# Changing a nanobody against a Photorhabdus tail fiber assembly protein

The target is a tail fiber assembly protein from Photorhabdus, possibly a single domain of it: MDRITMNYYLNIVTGAIHGFDDSQIHLIMDDFRKLTPEEEYNHLHPKPSKEQLIKEADFEKHLLLSNANNYITPLQDAIDLNMATDEEKSLLVALKRYRILLNRIDVSLAPDINWPEKPA

The starting nanobody, numbered sequentially along its chain: DVQLQESGGGSVQAGGSLTLSCTASGLDFKFTNMGWYRQAPGKERELIATILNNGEIFYKDSVQGRFIITRDNTGDNTKSTVTLQMNRLKPEDTAVYYCNTDSFIKKTNTWGQGTRVTVSS

Predicted starting complex, target first:
Amino acid sequence: MDRITMNYYLNIVTGAIHGFDDSQIHLIMDDFRKLTPEEEYNHLHPKPSKEQLIKEADFEKHLLLSNANNYITPLQDAIDLNMATDEEKSLLVALKRYRILLNRIDVSLAPDINWPEKPA
Amino acid sequence: DVQLQESGGGSVQAGGSLTLSCTASGLDFKFTNMGWYRQAPGKERELIATILNNGEIFYKDSVQGRFIITRDNTGDNTKSTVTLQMNRLKPEDTAVYYCNTDSFIKKTNTWGQGTRVTVSS
């Protein structure tokens, strides 16, 4: 399997970053400067966009709601059948409050989101 | 006590595949969501795939279409085996991979040693 090594350059006139393999060395112009290792790392690992941050926050909200619902359902069953302990009753109230706060989270405000504290 | 043990890591060339495995115990897995996390050098640990107790699956965009998470609960839901099939691996997938869960009653803040995956170009 042939290995292709890419070297990255900044076009200092346009600000664009170009990658070249060994067969493309002749395309490197006088206005190109080789990226530093830090610059290359940042180019290959860009910071998440606002859209990506919103998507990730939406996923986190969905996961936290699923976790809360997984616990609420059996506690509600215990209460419905008059089999819940006082501790289970208190936990259910805390979980329902938490779920209300979660549902109110506006993920469009990512990354500036104040996640509610999980009940203990 | 919650026990989590990851395995299956190793070194592979870009384009290759690996299968990671996690054995988990100490929770009621009928009501537990499971996830795979990874930590690349110099980066924070990130959730990359999760499988909910109802079977719903979510992937981070960077792994969608390449990674497959599955789960098999045994011992009347007292044990869970969670698998991550990783295909078309890229150098940016190089990380230590961990499995974990998010349970409100038993805190799972303790992480295992993880399993190292190295993808060479």

All structures and binding outcomes here come from computation, and none has been measured.

## p.Phe104Arg

Introduced into the parent sequence (the best design so far), p.Phe104Arg produces a predicted loss in binding. This CDR3 change trades an aromatic ring for a flexible, positively charged side chain. Neither version can be placed reliably on the target, so contacts cannot explain the loss. The starting design remains the parent.

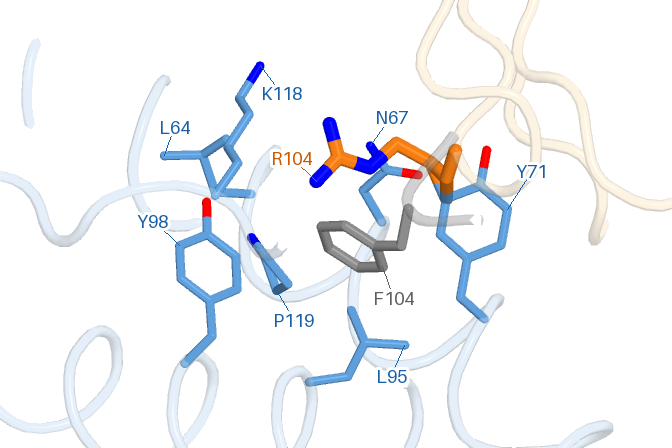
The p.Phe104Arg site near target Asn67, Tyr71, Leu95 and Pro119, with the old side chain gray, the new one orange and target residues blue. Each close-up shows one of several predicted models, with close polar atoms joined by dashes; the text follows the consensus of the predictions, so the two can differ.

## p.Leu52Asn and p.Asn53Thr

Computationally, the candidate carrying p.Leu52Asn and p.Asn53Thr binds less well than the parent. These CDR2 changes replace a hydrophobic side chain with an amide and its neighbor's amide with a hydroxyl. The binding position stays uncertain, leaving no contacts to interpret, and both are dropped.

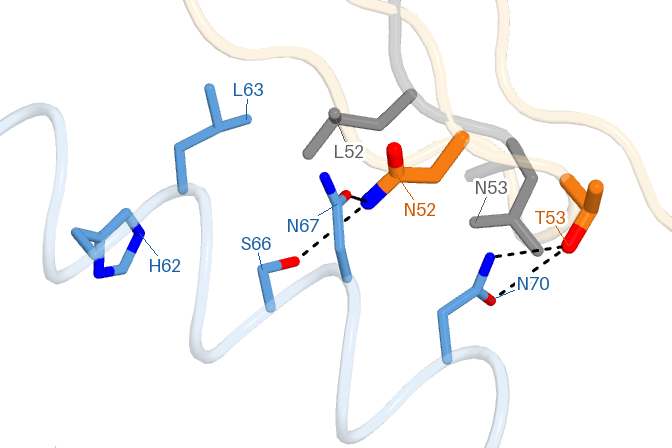
Changes p.Leu52Asn and p.Asn53Thr near target Leu63, Ser66, Asn67 and Asn70.

## p.Asn53Gln and p.Phe104Trp

With p.Asn53Gln and p.Phe104Trp, predicted engagement with the target intensifies. A defined pose now appears, with binder Gln53 resting against target Tyr71. Binder Trp104 nestles among target Leu64, Asn67, Ala68, Tyr71, Leu95, Tyr98, Lys118 and Pro119, while its backbone hydrogen bonds to Tyr71.

A broad indole ring plausibly suits this largely hydrophobic pocket better than a smaller ring or a charge, though the paired changes cannot be credited separately. Both enter the parent sequence.

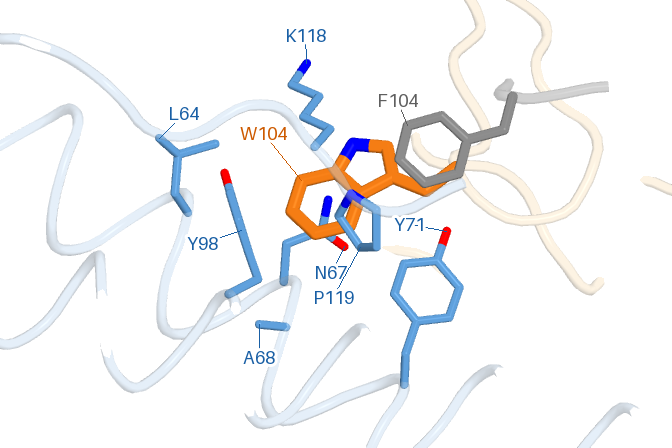
Change p.Phe104Trp among target Leu64, Asn67, Tyr71, Tyr98 and Pro119, with the old binder laid onto the new pose.

## p.Leu52Phe and p.Ile105Thr

Together, p.Leu52Phe and p.Ile105Thr produce a large predicted loss in binding. In the parent, binder Leu52 lies against target Ser66 and Asn67, and CDR3 Ile105 against target Tyr71 and Leu91. The candidate has no reliable pose. Phenylalanine may crowd the target helix, or threonine may offer too little hydrophobic surface. Neither is kept.

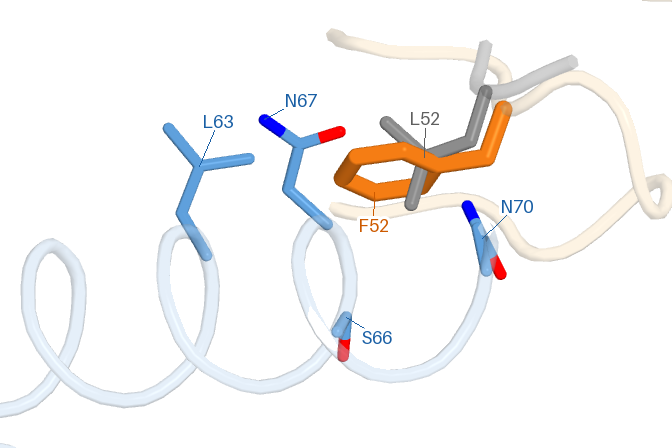
Change p.Leu52Phe beside target Leu63, Ser66, Asn67 and Asn70.

## p.Lys106Tyr

The candidate carrying p.Lys106Tyr compares favorably with the parent in predicted binding. Neither side chain at this CDR3 position makes steady target contact, so the effect is presumably indirect, perhaps through loop shape.

Binder Trp104 gains contact with target Leu91 and a hydrogen bond to the Pro119 backbone, while leaving Leu64. The backbone hydrogen bond to target Tyr71 passes from binder Trp104 to Phe31, and binder Lys107 leaves target Ala120. Tyr106 is carried forward.

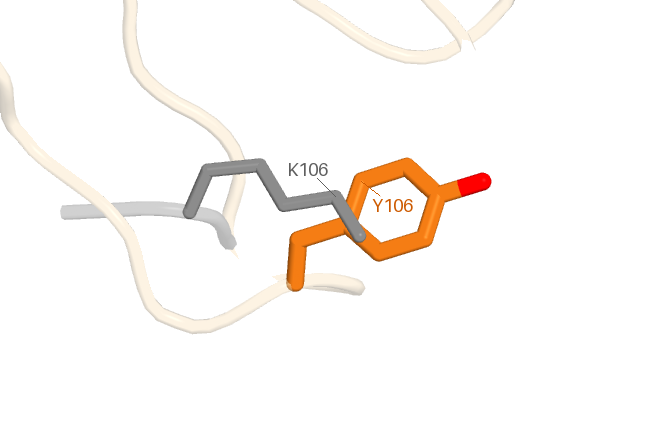
Change p.Lys106Tyr, with no target residue close enough to draw.

## p.Phe31Tyr

The p.Phe31Tyr candidate's modelled engagement remains steady. This CDR1 residue hydrogen bonds to target Tyr71 through its backbone in both versions, which probably explains why an extra ring hydroxyl matters little. The parent keeps Phe31.

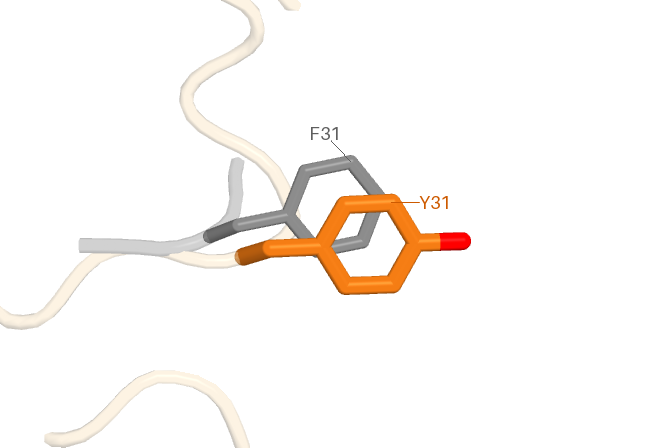
Change p.Phe31Tyr, with no target residue near enough to show.

## p.Tyr59Phe

Introducing p.Tyr59Phe produces no net change in predicted binding. With or without its hydroxyl, this CDR2 residue only grazes the target's own Phe59, so the hydroxyl appears dispensable. The parent stays as it is.

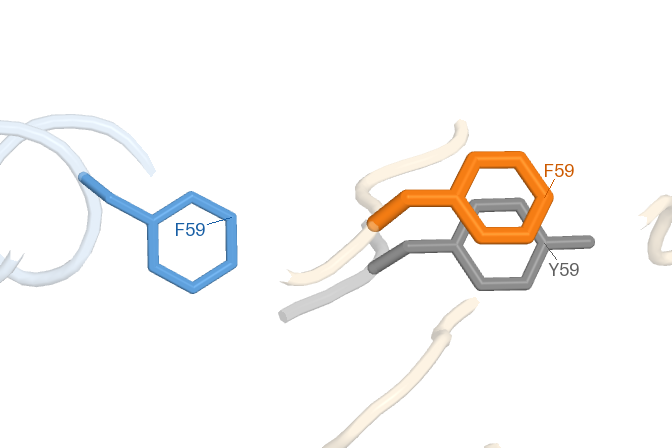
Binder change p.Tyr59Phe beside target Phe59.

## p.Phe31Val and p.Ser103Trp

Computationally, the candidate with p.Phe31Val and p.Ser103Trp binds far less well than the parent. In the parent, binder Phe31 makes its backbone bond to target Tyr71, which CDR3 Ser103 just brushes. The candidate's placement becomes uncertain. Losing the ring could unsettle CDR1, or tryptophan could crowd the space beside Trp104. Both are discarded.

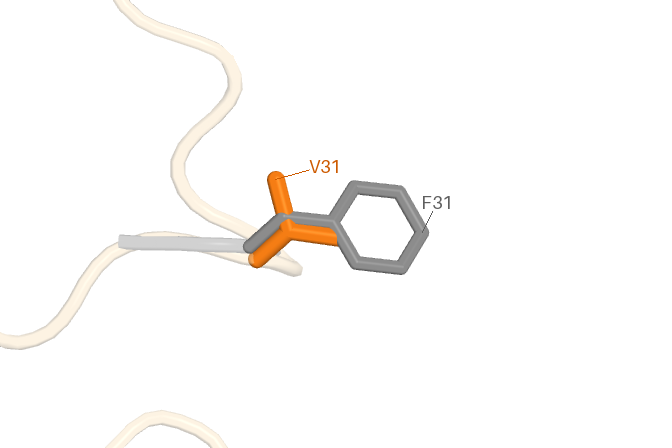
Change p.Phe31Val, laid onto the earlier design's pose, with no target residue close enough to draw.

## p.Phe58Asp and p.Tyr59Trp

With p.Phe58Asp and p.Tyr59Trp, predicted engagement fades sharply. The parent's CDR2 Phe58 covers target Phe59, His62, Leu63 and Ser66, whereas binder Tyr59 makes only glancing contact. No dependable pose survives. Putting a charge against this largely nonpolar patch is a plausible cause, although the tryptophan may contribute. Neither change is kept.

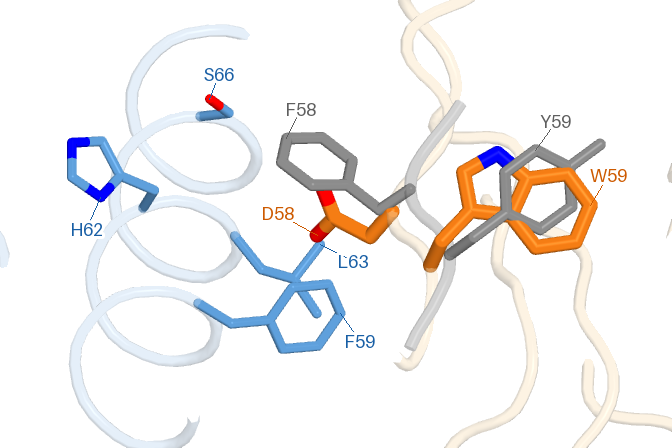
Changes p.Phe58Asp and p.Tyr59Trp near target Phe59, His62, Leu63 and Ser66, laid onto the earlier design's pose.

## p.Thr32Val

Introduced into the parent, p.Thr32Val leaves predicted binding about the same. Threonine at this CDR1 position skims target Tyr71, and the similarly shaped valine makes no steady contact. That light touch seems to contribute little. Thr32 stays.

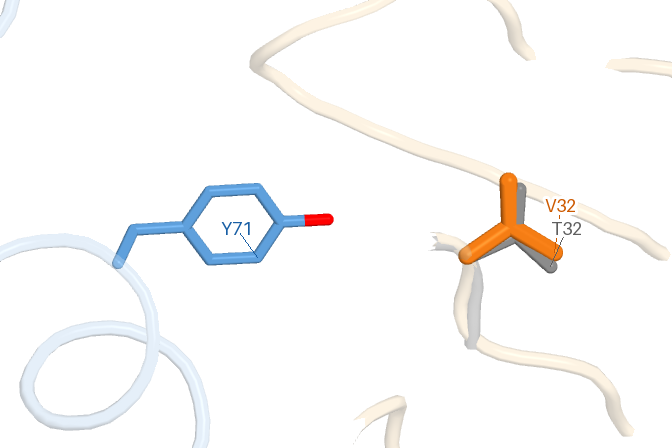
Change p.Thr32Val near target Tyr71.

## p.Ser103Gly

The candidate carrying p.Ser103Gly compares very unfavorably with the parent in modelled binding. Binder Ser103 hardly meets target Tyr71, yet removing its side chain alone leaves no reliable pose. So small a contact does not explain the loss. Serine may instead help shape CDR3, which glycine would make more flexible. The parent retains it.

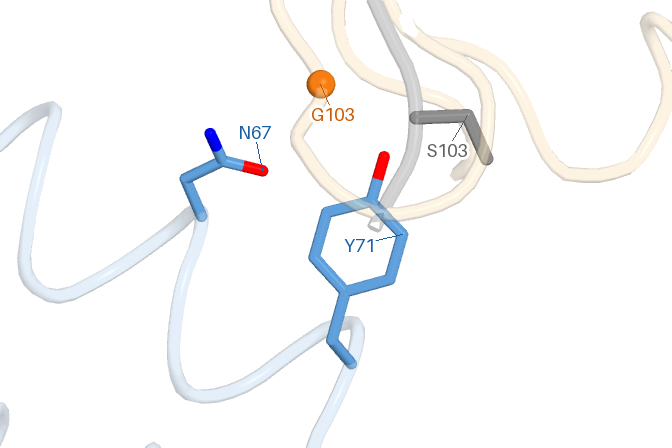
Change p.Ser103Gly near target Asn67 and Tyr71.

## p.Asn54Ala and p.Lys107Leu

With p.Asn54Ala and p.Lys107Leu, predicted engagement fades. In CDR2, Ala54 still touches target Asn70 but loses asparagine's hydrogen bond to it. In CDR3, Leu107 meets target Ala120, giving up lysine's salt bridge with target Glu87.

Binder Trp104 also regains target Leu64 and its backbone bond to Tyr71, losing Leu91 and the bond to Pro119. Either missing polar partner could underlie the decline, and both changes are dropped.

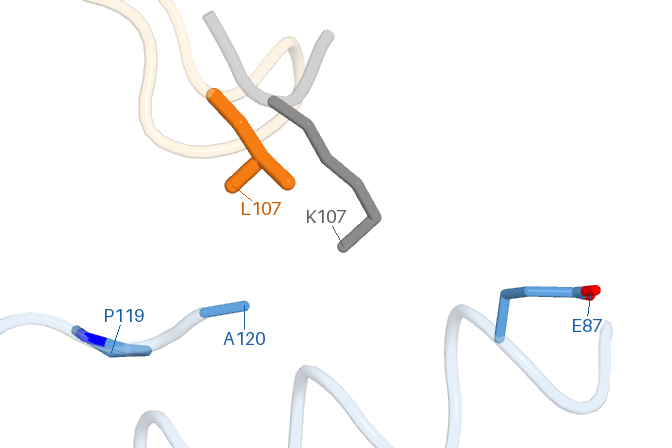
Change p.Lys107Leu near target Glu87, Pro119 and Ala120.

## p.Phe58His

On its own, p.Phe58His produces a large predicted loss in binding. Histidine keeps contact with target Phe59 and Leu63 but loses His62 and Ser66. Elsewhere, binder Phe31 loses its bond to target Tyr71, binder Leu52 leaves target Asn67, and binder Trp104 leaves target Leu91.

The smaller, more polar ring apparently supports the interface poorly. Like the aspartate candidate, this points to a need for a hydrophobic ring, and Phe58 stays.

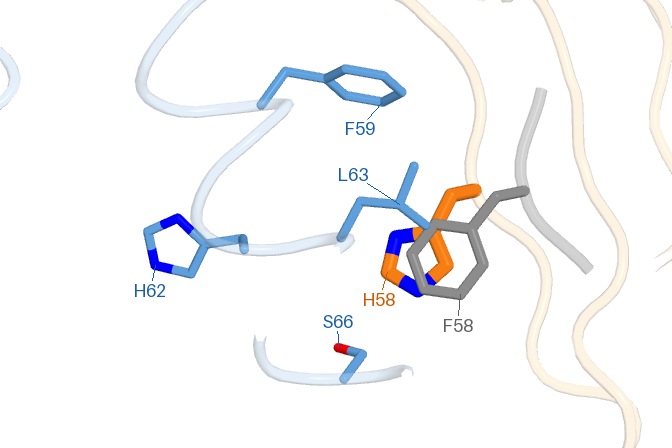
Change p.Phe58His against target Phe59, His62, Leu63 and Ser66.

## p.Asn54Trp and p.Ser103Phe

Computationally, the candidate carrying p.Asn54Trp and p.Ser103Phe binds far worse than the parent. Bulky rings replace binder Asn54, which hydrogen bonds to target Asn70, and binder Ser103, at the edge of target Tyr71. The pose is no longer defined. Either ring may be too large for its site, and neither is kept.

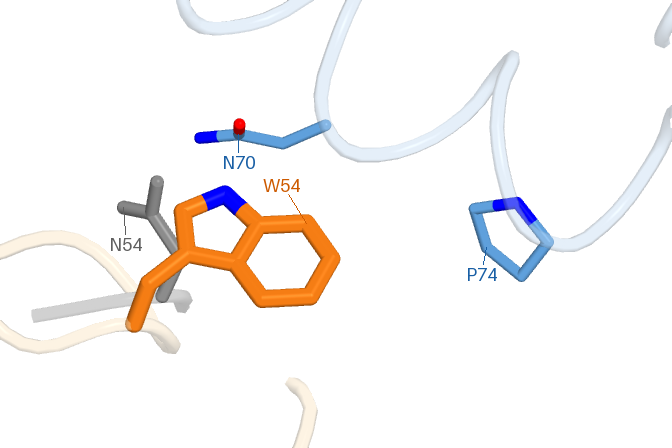
Change p.Asn54Trp near target Asn70 and Pro74, laid onto the earlier design's pose.

## p.Gln53Phe

The p.Gln53Phe candidate's predicted engagement intensifies greatly. Binder Gln53 touches target Tyr71 and hydrogen bonds to the Asn70 backbone. Phenylalanine gives up that bond and lies against both residues, suggesting that broad nonpolar contact is worth more here.

Binder Phe31 also reaches target Pro74, while binder Leu52 leaves target Leu63 and binder Trp104 leaves target Ala68 and Tyr98. Phe53 joins the parent sequence.

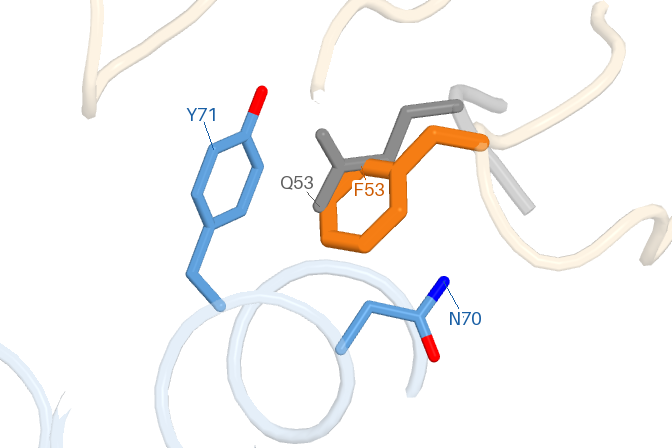
Change p.Gln53Phe against target Asn70 and Tyr71.

## p.Asn54Thr and p.Tyr59Val

Introduced together, p.Asn54Thr and p.Tyr59Val produce a predicted gain in binding. Binder Thr54 preserves the contact and hydrogen bond with target Asn70, and binder Val59 still only grazes target Phe59.

The pose shifts, bringing binder Thr50 and Leu52 onto target Leu63 and letting binder Glu56 hydrogen bond to target Asn70. The gain may come from this reseating, which cannot be assigned to either change alone. Both are kept.

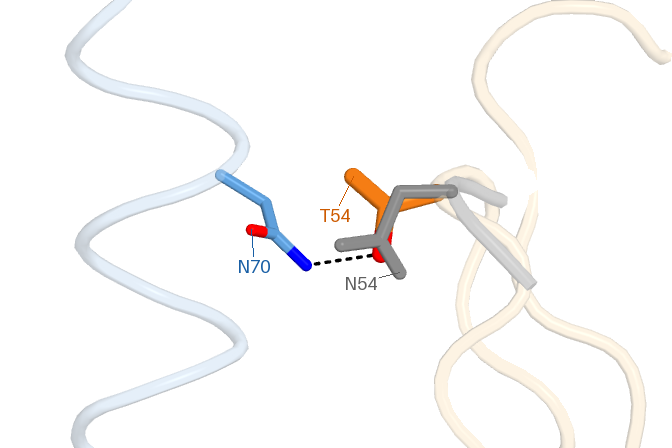
Change p.Asn54Thr beside target Asn70, with the old binder laid onto the new pose.

## The resulting design

The best design overall carries p.Asn53Phe, p.Asn54Thr, p.Tyr59Val, p.Phe104Trp and p.Lys106Tyr. It is predicted to bind far better than the starting nanobody, through a confidently modelled interface.

Its sequence: DVQLQESGGGSVQAGGSLTLSCTASGLDFKFTNMGWYRQAPGKERELIATILFTGEIFVKDSVQGRFIITRDNTGDNTKSTVTLQMNRLKPEDTAVYYCNTDSWIYKTNTWGQGTRVTVSS

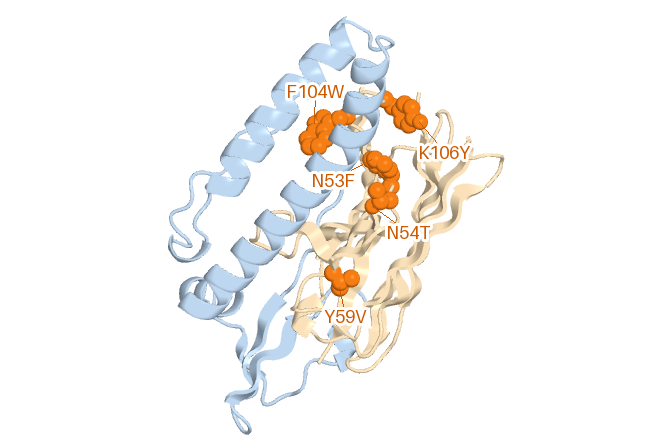
The whole final complex, with the target pale blue, the binder pale orange and side chains that differ from the start as orange spheres.

## What this target wants from a binder

The predictions favor hydrophobic side chains along the target's helical face. Binder Phe58 covers target Phe59, His62, Leu63 and Ser66, with binder Leu52 alongside. Binder Phe53 and Ile105 meet target Tyr71. Binder Trp104 sits among target Asn67, Tyr71, Leu91, Leu95 and Pro119, hydrogen bonding to the proline's backbone.

Polar partners complete the modelled interface. Binder Thr54 and Glu56 bond to target Asn70, binder Asn33 to target Asn67, and the binder's Phe31 backbone to target Tyr71. From the framework, Asp61 forms a salt bridge with target Lys55, while Leu47 and Lys60 flank target Phe59.

The predictions also favor keeping binder Ser103 and Tyr106 despite their minimal direct contact, and a compact hydrogen-bonding residue at position 54. They argue against a polar or charged replacement for Phe58, arginine at 104 and glycine at 103. Bulky rings at binder positions 52, 54 and 103 also warrant caution, though these appear only alongside other changes.